The starting design is a 63-residue helical minibinder set against a gene transfer agent protein from Paracoccaceae, whose sequence here may represent a single domain.

Target sequence: MQTEFRALLTGSAEVTALVPAARINWKEHPQDAPFPAIILHLIGNAPGLTQQGPTSLWSGRVQVDCLALDYATAAQIGAAVTRLLNGYRGGGFRGVFLASTRDDQDTGASDRPFLISTDFMTHWRET

Starting binder: SYFSDRDWRRYIRVVRRLERILVRLRRDPRYAGYSNRELRRILRPYAGEMREPADHYLRALLD

Computed backbone of the complex, before any changes:
């Protein structure tokens, strides 16, 4: 699921025009890494209790953090991610949909980047 | 990050409830002729407050 989710973002011309593919990563933004960036967090991914096909349907939640040094850029990245992912079906994804979005600023980092944090629910089956 | 463990646990409980009810409906002769669309309609009220996420789950599962 995670590899395929990242590939949706890195394969989007709209997203990669704003954030180079090398700056789209799982887990953490390193202390001195450049902006803008996208950081992906797996909140959870649970298999079905019963198998209703050749493989289980996994139901998950992914947090997409869009980081930039100014708010307008972070918001622009968040909008591009949402246009790509909300309602997406393809590959192993039986559905992806927007669950929530919020803005923040990481005052704990020395650069104090702006953050648009958007959660997506995922329904994924291994193909 | 702004995720609540309570929201994740509540969502997963709803998903598992819907799955268990669907298994029972598919075994019940009264529902043997029902389409997946009709089964989704029967299942949707069991989502409680999580109607929209549950609808997306049911479409992913049954479509």
């Amino acid at each position: 699921m995670q590899t395929e989710f990242r590939a949706l973002l890195t394969g989007s011309a709209e997203v990669t025009a704003l954030v180079p593919a090398a700056r789209i990563n799982w887990k953490e933004h390193p202390q001195d890494a450049p902006f803008p960036a996208i950081i992906l967090h797996l909140i959870g991914n649970a298999p079905g209790l019963t198998q209703q096909g050749p493989t289980s349907l996994w139901s998950g939640r992914v947090q997409v953090d869009c980081l930039a040094l100014d708010y307008a850029t972070a918001a622009q990245i968040g909008a591009a991610v949402t246009r790509l992912l909300n309602g997406y079906r393809g590959g192993g994804f039986r559905g992806v949909f927007l669950a929530s979005t919020r803005d923040d600023q990481d005052t704990g980092a020395s650069d104090r980047p702006f953050l648009i944090s958007t959660d997506f629910m995922t329904h994924w089956r291994e193909t | 990050s702004y995720f609540s463990d309570r929201d994740w646990r509540r969502y997963i409980r709803v998903v598992r409830r819907l799955e268990r009810i669907l298994v029972r409906l598919r075994r019940d002769p009264r529902y043997a002729g029902y389409s997946n669309r009709e089964l989704r309609r029967i299942l949707r009220p069991y989502a409680g407050e999580m109607r929209e996420p549950a609808d997306h789950y049911l479409r992913a599962l049954l479509d």

The binder's helix 1 lies across the target's strands and continues along the loop bearing target Gly48, Leu49, Thr50 and Gln52. Helix 3 meets target Leu57, Arg94, Phe97 and His123. All structures and binding outcomes here come from computation, and none has been measured. Each trial edits the incumbent, the best design so far, and is compared with it.

## Trial 1: position 56

The edit p.His56Trp gives a poorer predicted binder. Binder His56, in helix 3, rests against target Phe97, whereas the variant has no reliable pose. Tryptophan could in principle stack on phenylalanine, but its larger ring system may not fit here.

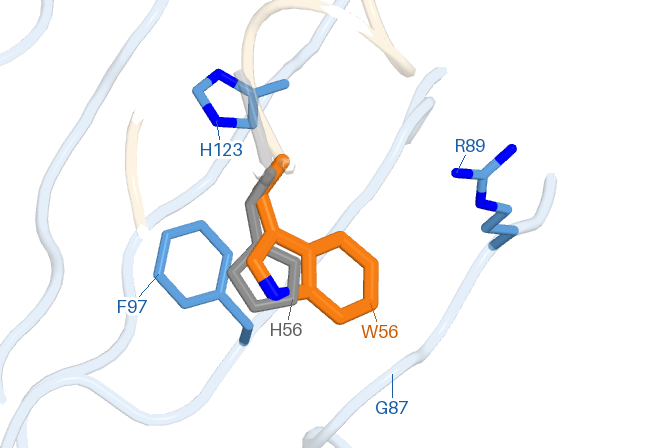
The edit p.His56Trp near target Arg89, Phe97 and His123, with the old side chain gray, the new one orange and target residues blue. The close-ups each come from a single predicted structure, whose polar contacts are dashed; the text counts only contacts that most of the models share.

## Trial 2: position 57

With p.Tyr57Gln, the design is a much poorer predicted binder. The helix 3 tyrosine packs against target Leu57 and His123, and without it the binder cannot be placed confidently. A flexible, polar glutamine probably cannot replace the ring's broad packing surface.

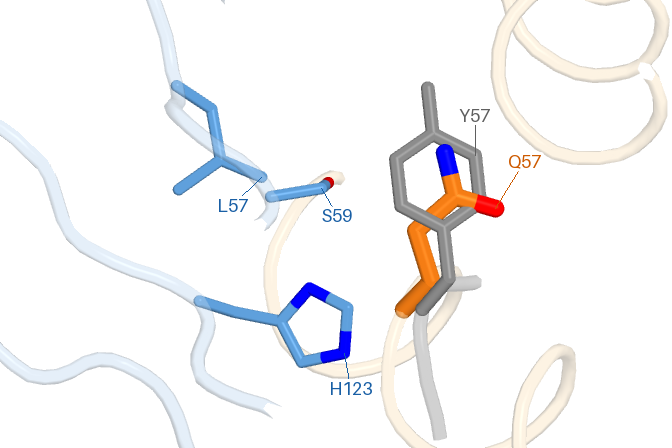
The edit p.Tyr57Gln beside target Leu57, Ser59 and His123.

## Trial 3: position 60

A much poorer predicted binder results from p.Ala60Gln. Binder Ala60, late in helix 3, touches target Arg94 and His123 and hydrogen-bonds to Arg94 through its backbone. The variant's pose is uncertain, perhaps because so close an approach leaves little room for a longer side chain.

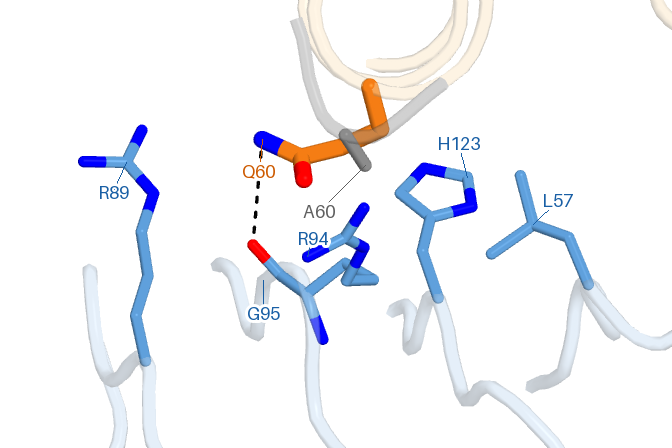
The edit p.Ala60Gln among target Leu57, Arg94 and His123.

## Trial 4: position 26

The p.Arg26His variant is a poorer predicted binder. Binder Arg26, in helix 1, hydrogen-bonds to target Gln52, while histidine yields no dependable pose. Its short, rigid side chain may be unable to bring a polar group to that amide.

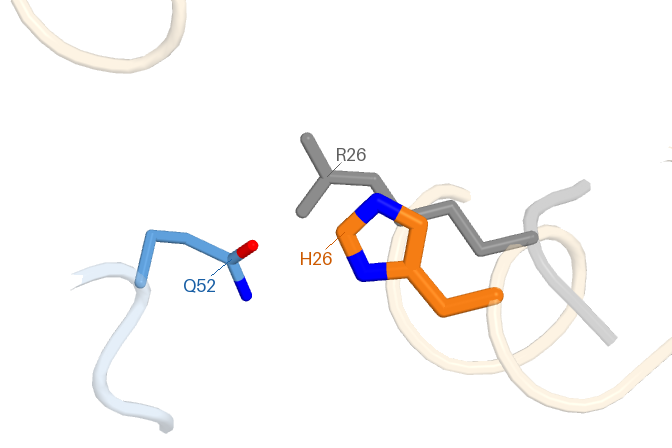
The edit p.Arg26His opposite target Gln52.

## Trial 5: position 11

Introducing p.Tyr11Arg makes the design a much poorer predicted binder. The helix 1 tyrosine lies against target Met121, and no convincing pose emerges with arginine. Methionine pairs well with aromatic rings, so a charged group is probably a poor substitute.

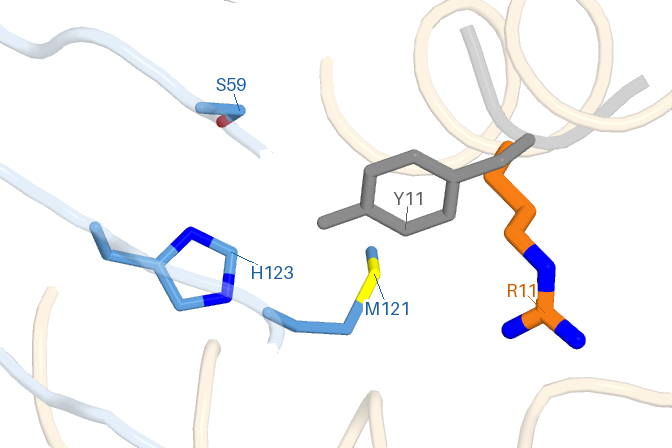
The edit p.Tyr11Arg near target Ser59, Met121 and His123.

## Trial 6: position 2

After p.Tyr2Trp, the design is about as good a predicted binder as the incumbent. Binder Tyr2, at the start of helix 1, leans on target Arg102. Tryptophan finds no stable partner, although binder Ile12 gains contact with target Ala46. The original contact seems dispensable or readily offset, and the starting design remains the incumbent.

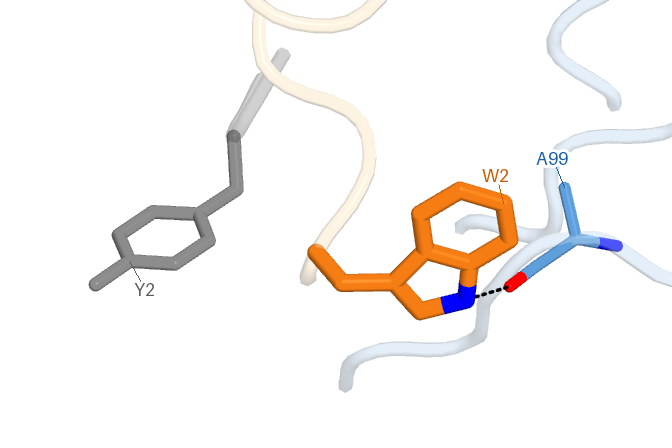
The edit p.Tyr2Trp near target Ala99, with the old binder laid onto the new pose.

## Trial 7: position 53

The edit p.Pro53Glu produces a better predicted binder and is carried forward. Proline and glutamate both pack against target Phe97 from helix 3, so the local contact does not explain the gain. Elsewhere, binder Asp63 forms a salt bridge with target Arg89. Replacing proline may let the helix settle differently, but that is an inference.

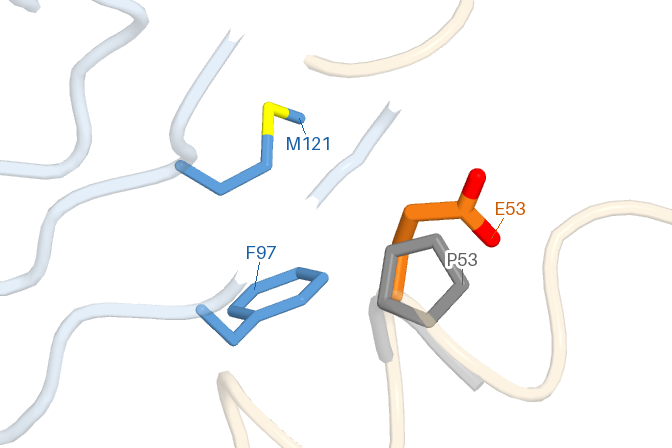
The edit p.Pro53Glu beside target Phe97 and Met121.

## Trial 8: position 19

With p.Glu19Asp, the design is a poorer predicted binder. Binder Glu19, in helix 1, lies against target Gly48 and Leu49 and hydrogen-bonds to the Leu49 backbone. Aspartate keeps the Leu49 interactions but loses Gly48.

Along the same helix, binder Arg16 loses a hydrogen bond to the target Pro47 backbone, Trp8 leaves target Asn45, and Phe3 trades target Ile43 for other partners. Holding the loop with a side chain one carbon shorter may pull the helix out of position.

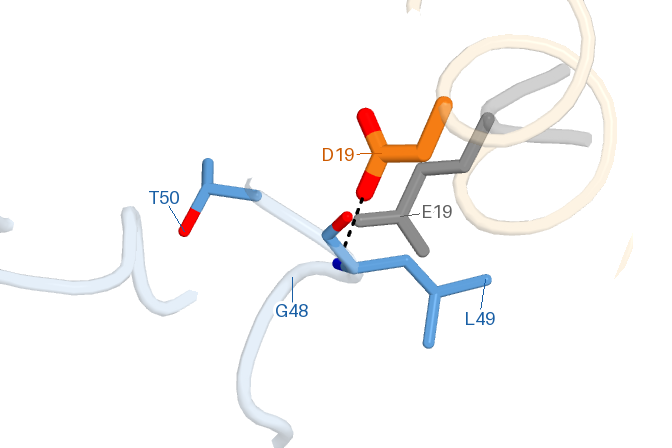
The edit p.Glu19Asp against target Gly48, Leu49 and Thr50.

## Trial 9: position 26

The p.Arg26Gln variant is a much better predicted binder and becomes the incumbent. In the preceding incumbent, binder Arg26 only grazes target Gln52, whereas glutamine hydrogen-bonds to it. An amide can both donate and accept, and glutamine's reach and flexibility may suit this gap better than either arginine or histidine.

Binder Ser4 also gains contacts with target Ile43 and Asp119, and Trp8 with target Ala46. Binder Phe3 leaves Ile43 and the salt bridge from binder Asp63 disappears, so neither appears essential.

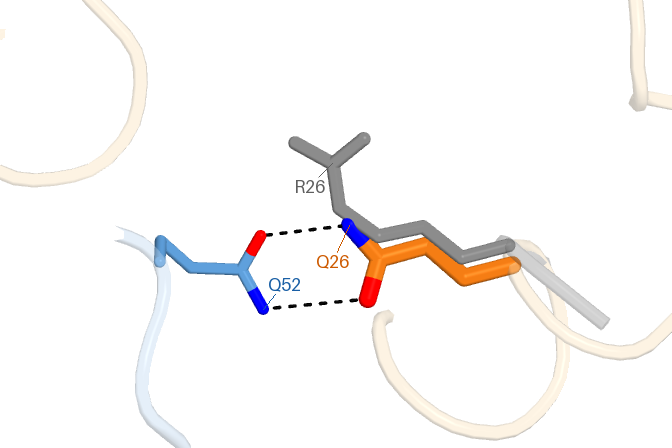
The edit p.Arg26Gln opposite target Gln52.

## Trial 10: position 16

A much poorer predicted binder follows from p.Arg16Leu. Binder Arg16, in helix 1, packs against target Leu49 and hydrogen-bonds to the Pro47 backbone. The variant has no trustworthy pose. Leucine offers nonpolar surface but no side-chain donor, which suggests that the polar link matters.

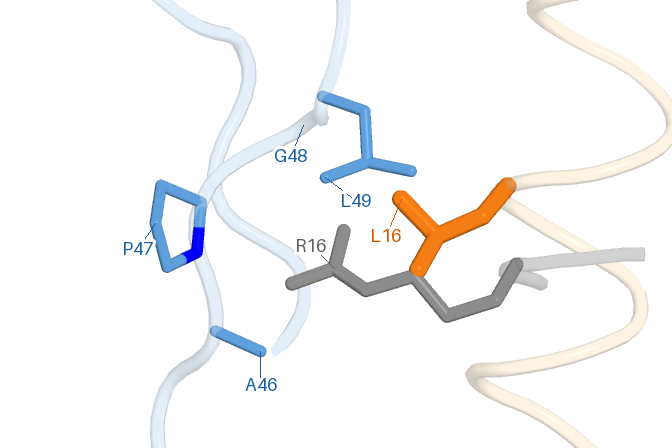
The edit p.Arg16Leu alongside target Pro47, Gly48 and Leu49.

## Trial 11: position 22

The edit p.Leu22Glu leaves a much poorer predicted binder. Binder Leu22, in helix 1, sits against target Gln52, and with glutamate the pose is unresolved. Although Gln52 is polar, a charge here may be costly to shield from water or may disturb the binder's own packing.

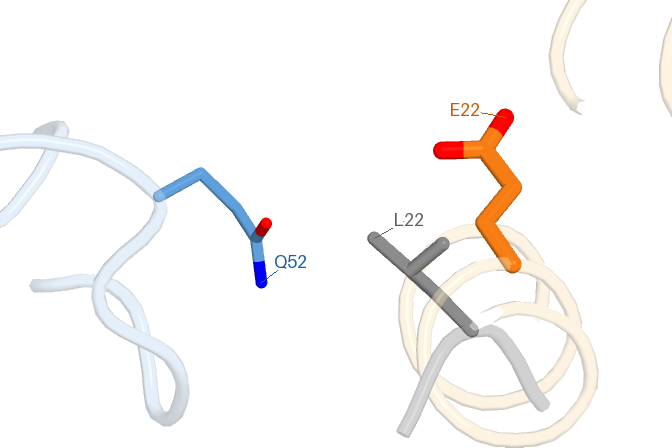
The edit p.Leu22Glu near target Gln52, with the variant laid onto the earlier design's pose.

## Trial 12: position 4

Carrying p.Ser4Asp, the design is a much poorer predicted binder. Binder Ser4, early in helix 1, touches target Ile43 and hydrogen-bonds to Asp119. Aspartate holds no consistent contact, and binder Trp8 loses target Ala46. The likely cause is that a hydroxyl donor gives way to a negative charge facing another negative charge.

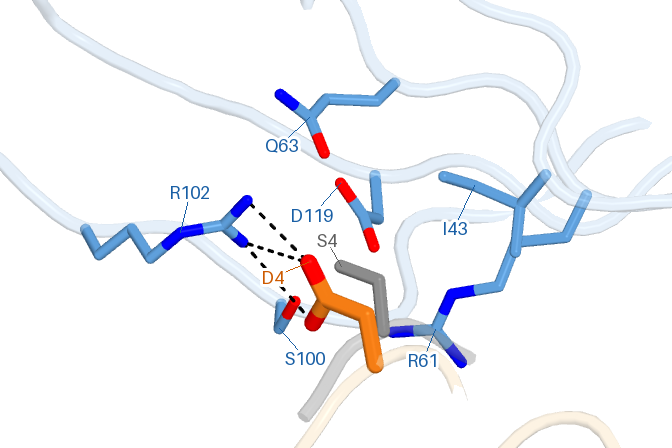
The edit p.Ser4Asp near target Ile43, Arg61 and Asp119.

## Trial 13: position 8

The p.Trp8Asn variant is a much poorer predicted binder. Binder Trp8, in helix 1, spreads over target Ile43 to Ala46 and Ser59 to Arg61, while asparagine gives no credible pose. Target Gly44 and Gly60 lack side chains, probably leaving a shallow hollow that a ring can cover and a small amide cannot.

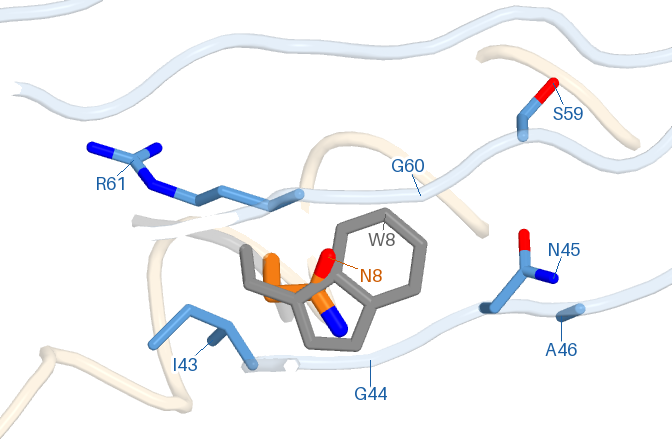
The edit p.Trp8Asn over target Ile43, Gly44, Gly60 and Arg61.

## Trial 14: position 8

With p.Trp8Phe, the design is a better predicted binder, and the edit is kept. Phenylalanine retains tryptophan's contacts with target Ile43, Gly44, Asn45, Gly60 and Arg61, gives up Ala46 and Ser59, and reaches Met121. Binder Ile12 now meets target Ser59. The smaller ring may seat more neatly while preserving the flat, nonpolar face that asparagine lacks.

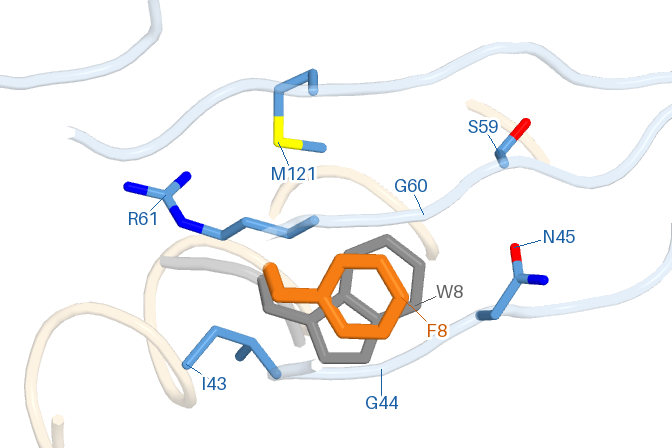
The edit p.Trp8Phe among target Gly44, Gly60, Arg61 and Met121.

## Trial 15: position 60

The edit p.Ala60Ile gives a poorer predicted binder. Isoleucine keeps alanine's packing with target Arg94 and His123 and adds Leu57, but the backbone hydrogen bond to Arg94 is lost. Binder Tyr57 also leaves target Leu57, while Leu22 and Gln26 lose their interactions with target Gln52. As with glutamine at this position, extra bulk seems to be the problem, perhaps propping the surfaces apart.

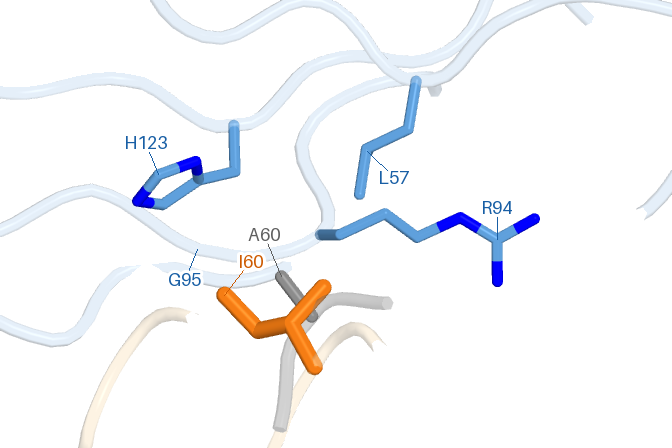
The edit p.Ala60Ile among target Leu57, Arg94 and His123.

## Trial 16: position 23

After p.Val23Ala, the design is neither a clearly better nor a clearly poorer predicted binder, and the incumbent stands. Binder Val23, in helix 1, touches target Thr50. Alanine has no lasting contact, and binder Glu19 loses target Gly48. These contacts appear to contribute little on their own.

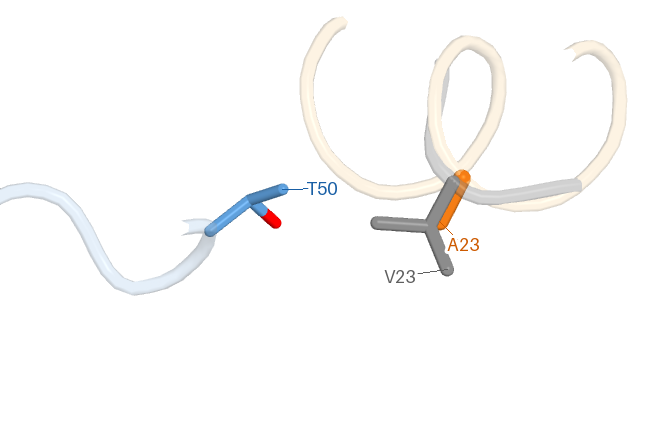
The edit p.Val23Ala beside target Thr50.

## Trial 17: position 7

The p.Asp7Asn variant is a poorer predicted binder. Both side chains merely brush target Arg61 from helix 1, so direct contact explains little. The neighbouring binder Phe8 does lose target Met121. Removing the negative charge may weaken a longer-range attraction to Arg61 and shift the ring.

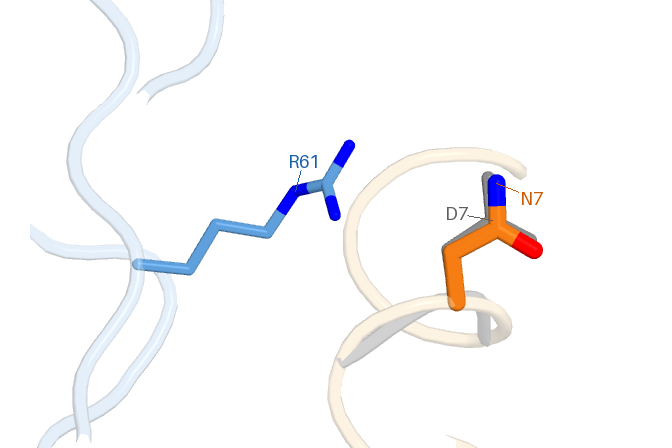
The edit p.Asp7Asn near target Arg61.

## The resulting design

The best design carries p.Trp8Phe/p.Arg26Gln/p.Pro53Glu. It is a much better predicted binder than the starting design, and its interface is modelled with confidence.

Final binder: SYFSDRDFRRYIRVVRRLERILVRLQRDPRYAGYSNRELRRILRPYAGEMREEADHYLRALLD

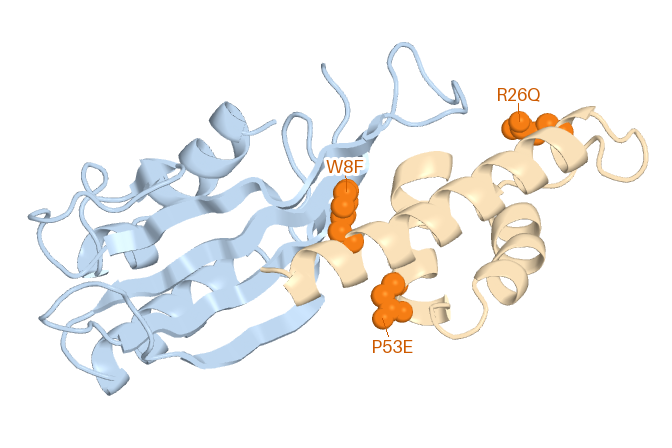
The whole final complex, with the target pale blue, the binder pale orange and side chains that differ from the start as orange spheres.

## What the target wants

On the target's strands, the predictions favor aromatic rings: binder Phe8 over target Gly44 and Gly60, Tyr11 against Met121 and His123, and Tyr57 against Leu57 and His123. Nearby, they prefer a small hydroxyl at binder position 4, facing target Asp119, and an acid at position 7.

Along the target's loop, they favor polar side chains of suitable reach: binder Arg16 and Glu19 to the backbone of target Pro47 and Leu49, and Gln26 to Gln52, supported by nonpolar Leu22. In the binder's helix 3, they favor glutamate over proline at 53, histidine over tryptophan at 56, and a small alanine at 60, close to target Arg94.

Binder positions 2 and 23 tolerate the edits tried. The predictions argue against replacing the rings at 8, 11 and 57 with polar, nonaromatic side chains, placing acids at 4 or 22, removing the donor at 16, shortening the side chain at 19, or adding bulk at 60.